Side-chain replacements in a minibinder against a Paenibacillus DUF5071 protein

The starting design is a 94-residue helical minibinder that rests its third and fourth helices and its C-terminal tail against a DUF5071 domain-containing protein from Paenibacillus. All structures and binding outcomes here come from computation, not measurement.

Target: QECDKDAIRTILPDLFEWLQDSNWPISIEISDILLQFNSELVPFIRDILNSEDGLWKCSILSLLFDKLSLRDKLELVPDLQRLSTYPTLDDKDAGIDEITMEILERLI

Starting design: SLEEIREKIKEIVENADELSEEERDEKFREIFSGSDDPEEIAKIAIKAVLKANKASAGELTEEEFEKKNPKILSLIFEIRAIAEENFGVDFDLN

This is the structural model for those sequences.
């Protein structure tokens, strides 16, 4: 039975924060819920990619990015290019520069 | 031929700042019109933009990149709009 999408929409920020702190098994279930919202995810993902938490970025990219539509992926290109070209030390420690570079090379 | 198409797209992308939006759109529509597979043309064009932007990013400071970044995204969205509106490509289908 399908969940009430409008109710879940109100807690999207909380679900993204859960991906920051949660363990692996629950993260997959949360990502499956999030992916039902398609383009609504883009501003949240952008905000996380602009954060200072490299592990959070890693989780978002590994769990969500490849499952977005091409349209939504393209909206995030500026953020991916910045992360691959001008990573912080925290980004490098989390491997974000390598992950984003690989994503850009396979995007299409 | 597909190779001729790639060369035409590369030329448009490399000279994008020297062309008006209307001039770029006309050139892209001509390329799309000459193909049986507009989705493939759109992917080739977007890939050419990403490749050109990646090459220039390595030569720029972060501040210079941020000034250029909106133009590159605008070009990607321009190509997407032509493909969707004039040639029926659906970028929401992955």

On binder helix 3, I46 lies against target L74 and I108, and L50 against target V77. Helix 4 runs along the target from Y86 and Q81, which meet binder F65, to R71, which pairs with binder E84. In the tail, binder F91 contacts target L70 and R71.

Each design is compared with the template, meaning the best design so far. Replacements are always in the binder, and target residues are labelled as such.

Design 1. Predicted affinity after L50Y is essentially unchanged. The leucine on helix 3 rests against target V77. Tyrosine keeps that contact, reaches target I108 and makes a backbone hydrogen bond to target Q81, while K43 loses its hold on target I108. There seems to be room for a ring here but no net benefit, so L50 stays.

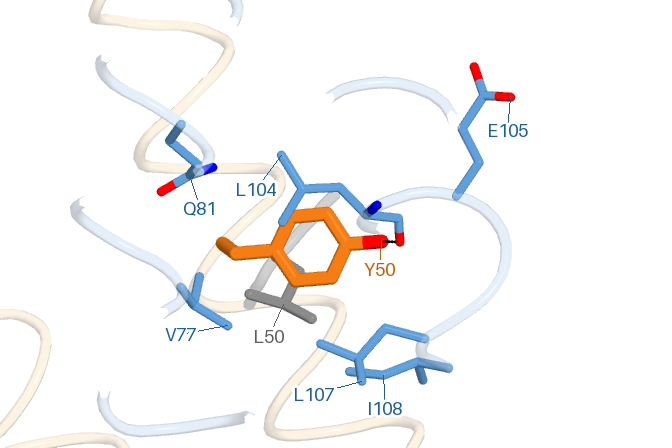
L50Y, with the old side chain in gray, the new one in orange and target residues, including V77, Q81 and I108, in blue. Only one of the repeated predictions is pictured each time, with dashes for its possible hydrogen bonds; a bond that most other predictions lack is treated as absent in the text.

Design 2. Our model estimates that A57S makes little difference to binding. This helix 3 position hydrogen-bonds to target Y86 through the backbone, which serine does just as alanine did. The added hydroxyl finds no partner of its own, and the template keeps A57.

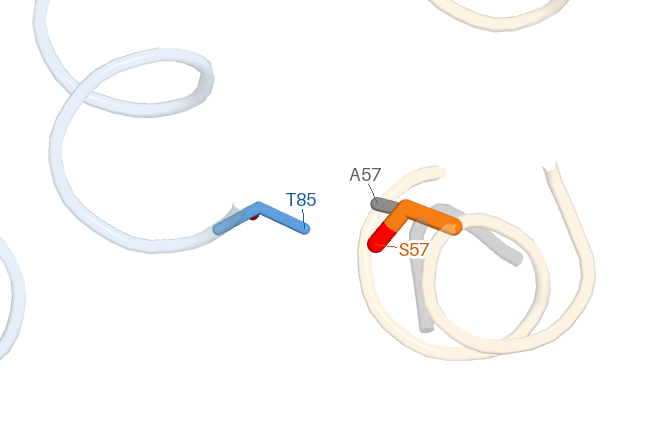
A57S beside target T85.

Design 3. With the template as the baseline, L93V raises predicted affinity. The tail leucine has no consistent contact with the target, whereas valine forms a backbone-to-backbone hydrogen bond with target L70. Nearby, F91 settles against target R71 and N94 bonds to the backbone of target D66. Beta-branched residues favor an extended chain, so valine may help the tail lie along the target. L93V joins the template.

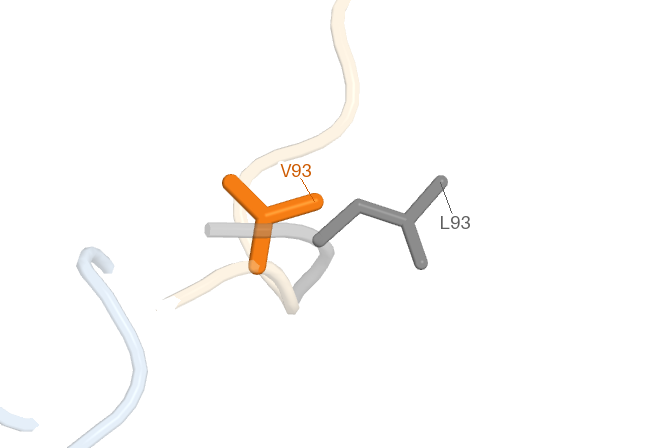
L93V, with no target residue near enough to be drawn.

Design 4. Applied to the template, F65I is predicted to strongly disfavor binding. The phenylalanine on helix 4 lies against target Q81 and Y86. With isoleucine, the model cannot place the binder reliably, so there are no new contacts to compare. A flat ring probably covers this patch in a way that a shorter, branched side chain cannot. F65 stays.

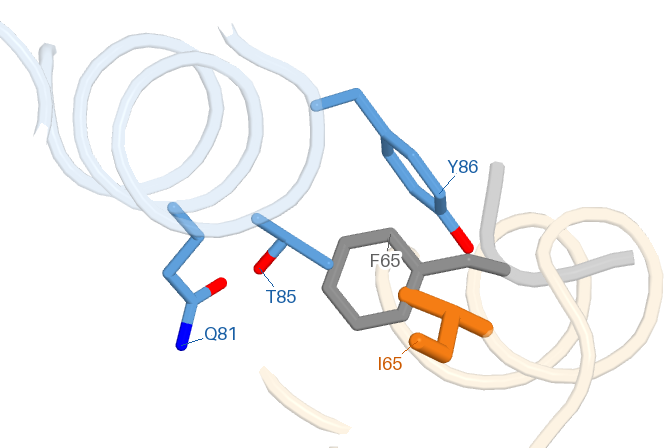
F65I with target Q81, T85 and Y86.

Design 5. Modelled affinity improves after L50I. In the current template, leucine only grazes target V77, Q81 and L107. Isoleucine sits properly against target V77 and makes a backbone hydrogen bond to target Q81, while L73 gains contact with target E75. Tyrosine made similar contacts without a gain, so the difference may lie in how the compact side chain fits. L50I is carried forward.

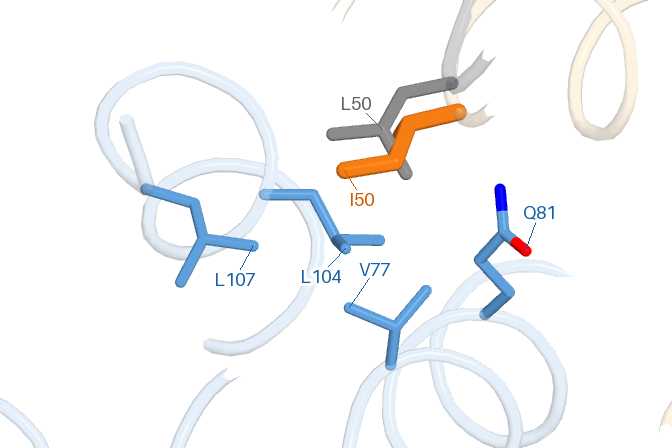
L50I among target V77, Q81, L104 and L107.

Design 6. Our model estimates that F91A diminishes binding. Phenylalanine nestles against target L70, R71 and L74, and its backbone bonds to that of target R71. Alanine holds none of these, and the salt bridges from E84 and D92 to target R71 also disappear. F77 picks up target R71 and L74, evidently without compensating. The ring appears to anchor the tail, and it stays.

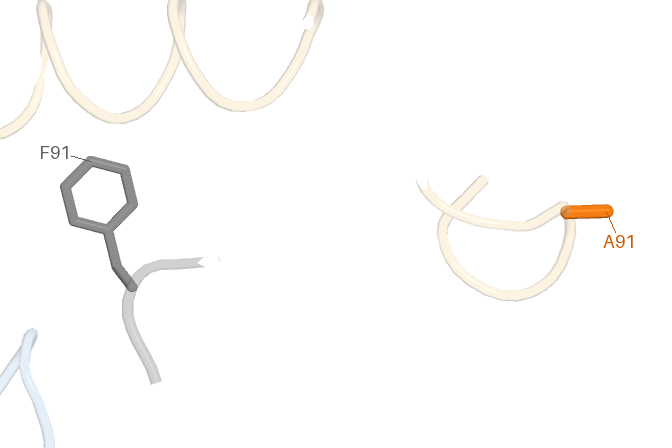
F91A, with the old binder overlaid on the new pose and no target residue close enough to show.

Design 7. Relative to the template, V93A lowers computed affinity. The backbone hydrogen bond from position 93 to target L70 goes, and F91 loses target R71 and L74, although D92 finds target S69 and L70. Since neither leucine nor alanine matches valine, branching near the backbone may matter more than size. V93 is retained.

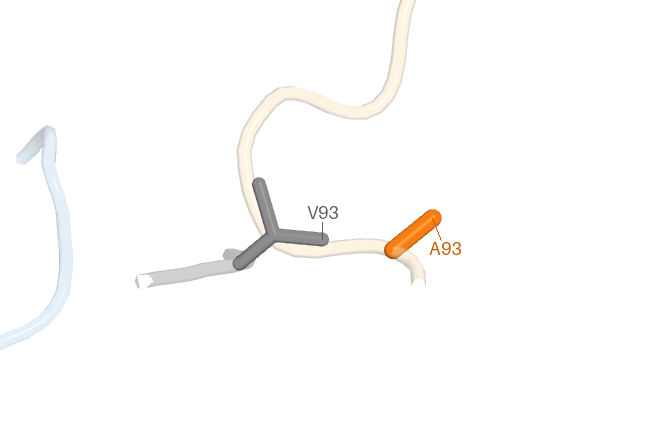
V93A, with the old binder superposed on the new pose and no target residue within drawing range.

Design 8. Applied to the template, N69W disfavors binding in the model. Asparagine on helix 4 touches target P78, and tryptophan does the same without adding a partner. Aromatic rings often stack well on proline, but no benefit appears here, and the contacts do not explain the loss. N69 stays.

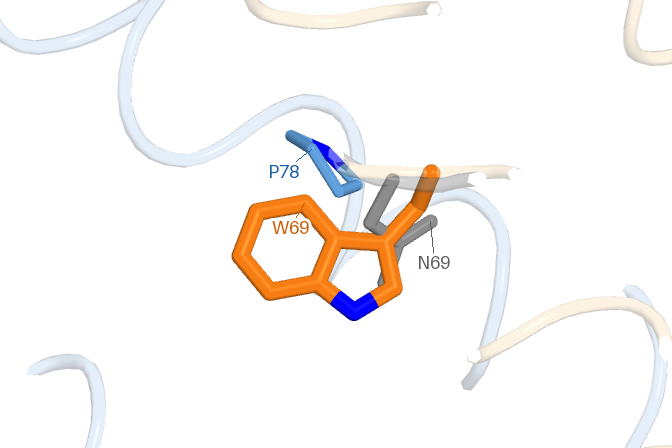
N69W next to target P78.

Design 9. Expected affinity after K47Y is about the same. The helix 3 lysine leans on target I108, presumably through its hydrocarbon stem. Tyrosine gives that up and only brushes target L104, which suggests that the lysine contact contributes little. The template keeps K47.

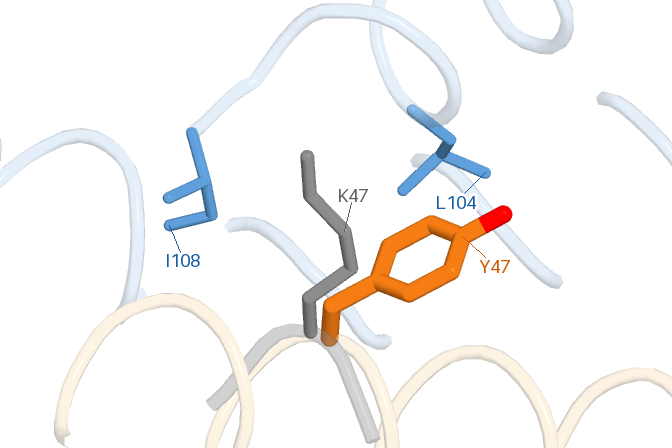
K47Y with target L104 and I108.

Design 10. Our model estimates that N94W weakens binding. In the template, the terminal asparagine rests against target K67. Tryptophan moves onto target L70, and V93 loses its backbone hydrogen bond to that same leucine. The bulky ring may gain its hydrophobic contact by pulling the tail out of position. N94 stays.

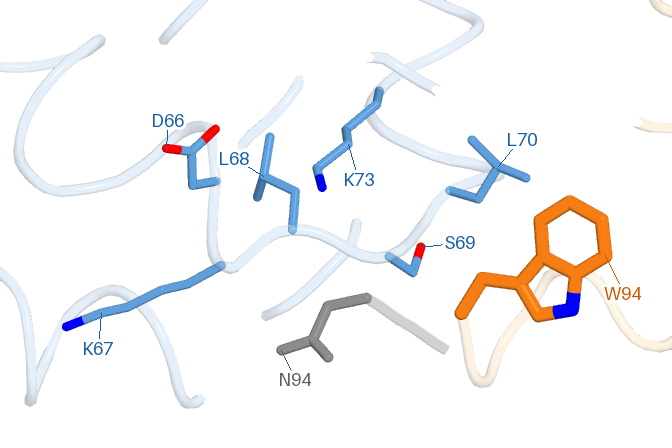
N94W by the target stretch from D66 to L70, along with target K73.

Design 11. Against the template, E84K lowers predicted affinity. Glutamate on helix 4 forms a salt bridge with target R71, while lysine makes no lasting contact. F91 also loses target R71 and L74, which F77 takes up. Replacing an attraction with a like charge probably unsettles both the arginine and the tail beside it. E84 is kept.

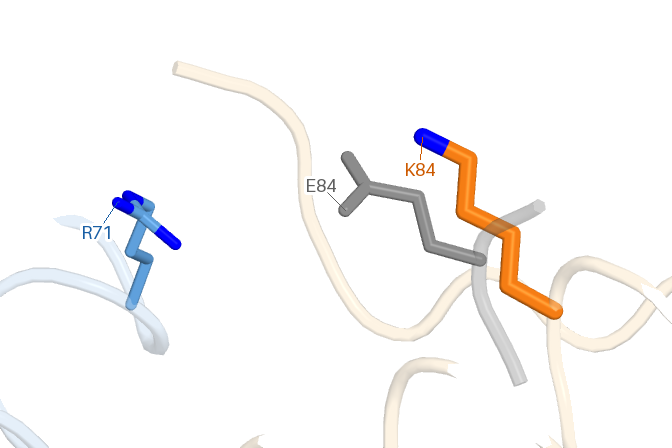
E84K and target R71.

Design 12. Applied to the template, I46S is computed to disfavor binding heavily. Isoleucine on helix 3 spans target L74 and I108, and with serine the model finds no dependable arrangement of the complex. A small polar side chain likely leaves this hydrophobic patch unfilled, and it could also loosen the binder's own helices. I46 stays.

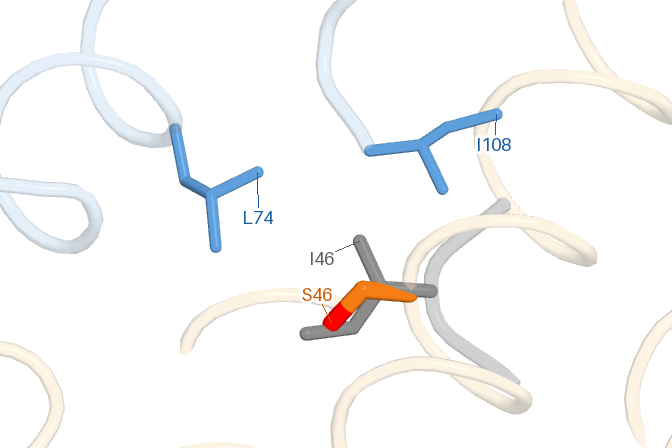
I46S with target L74 and I108.

Design 13. Predicted affinity improves after K43E. Lysine and glutamate at this helix 3 position both lie against target I108, and the only other change is a lost backbone hydrogen bond between T61 and target Y86. The contacts therefore do not explain the gain. An electrostatic effect is possible, but no new salt bridge to the target appears. K43E enters the template.

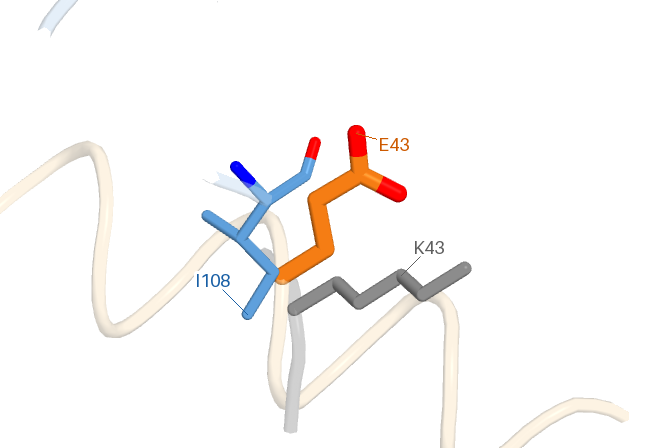
K43E beside target I108.

Design 14. Our model estimates that F77L leaves binding roughly where it was. The helix 4 phenylalanine lies against target E75, which leucine hardly reaches. Meanwhile, R80 gains a salt bridge to target E75 and a hydrogen bond to the backbone of target R71, and E62 loses target R82. These changes may cancel out. F77 remains.

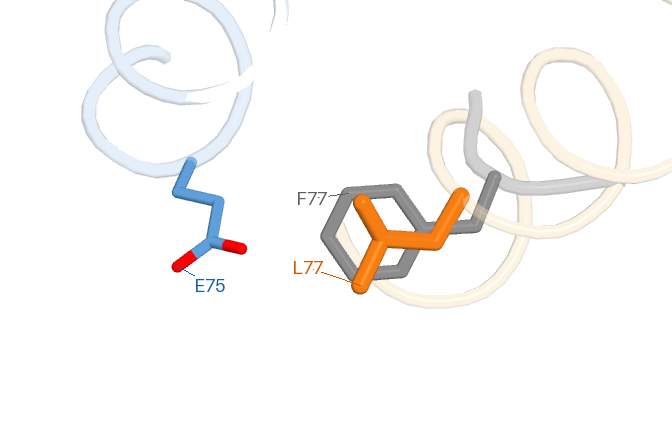
F77L next to target E75.

Design 15. With the template as the baseline, D92S lowers modelled affinity. The tail aspartate forms a salt bridge with target R71, whereas serine only skims target S69. R80 also comes into contact with target R71, putting two positive groups together. As with E84K, the arginine seems to need its acidic partner, so D92 stays.

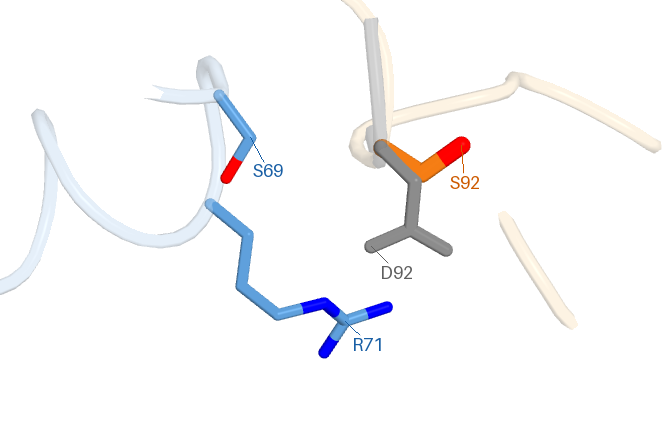
D92S with target S69 and R71.

Design 16. Applied to the template, R80V favors binding in the prediction. The helix 4 arginine holds a positive charge close to target R71. Valine removes that charge and makes only light contact with target R71 and L74, while F77 gains contact with target L74. Relief of repulsion is the likeliest reason, perhaps helped by the shift at F77. R80V is kept.

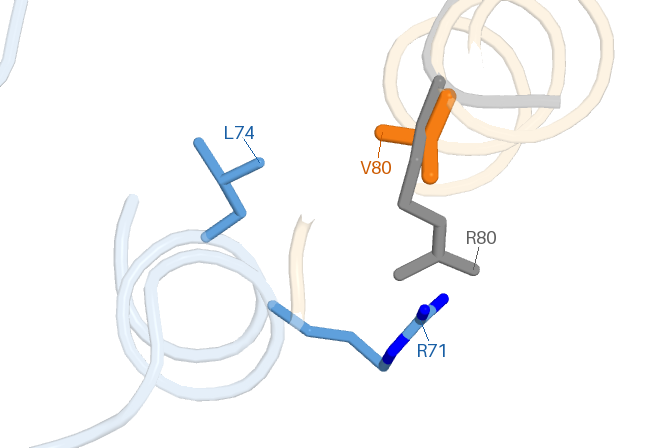
R80V with target R71 and L74.

The best design overall carries K43E+L50I+R80V+L93V. Its predicted binding is far better than that of the starting design, and the interface is modelled with confidence.

Final design: SLEEIREKIKEIVENADELSEEERDEKFREIFSGSDDPEEIAEIAIKAVIKANKASAGELTEEEFEKKNPKILSLIFEIVAIAEENFGVDFDVN

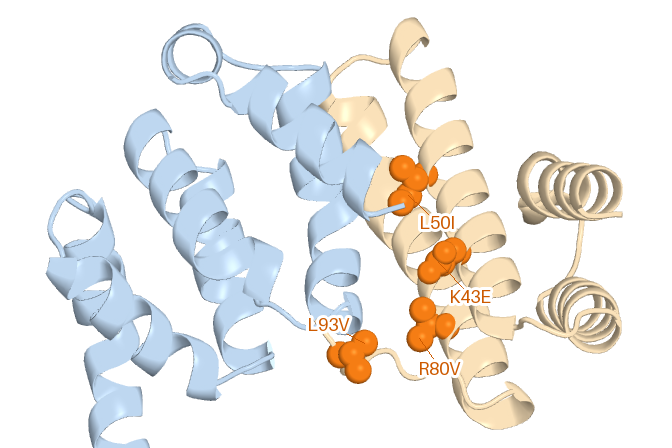
The whole final complex, with the target in pale blue, the binder in pale orange and the side chains that differ from the start as orange spheres.

For this target, the predictions favor a binder with three hydrophobic anchors: I46 against target L74 and I108, an aromatic F65 against target Q81 and Y86, and an aromatic F91 against target L70, R71 and L74. The smaller side chains tried at these positions all lower predicted binding, most severely at 46 and 65. Against target V77, isoleucine at 50 is preferred to leucine, while tyrosine offers no gain.

Around target R71, the predictions favor acids at binder 84 and 92 and an uncharged valine at 80, so positive charge is best kept away. The tail does best with valine at 93, its backbone paired with target L70. Glutamate is preferred to lysine at 43, for unclear reasons. Positions 47, 57 and 77 tolerate the replacements tried, but tryptophan is best avoided at 69 and 94, where asparagine is predicted to serve better.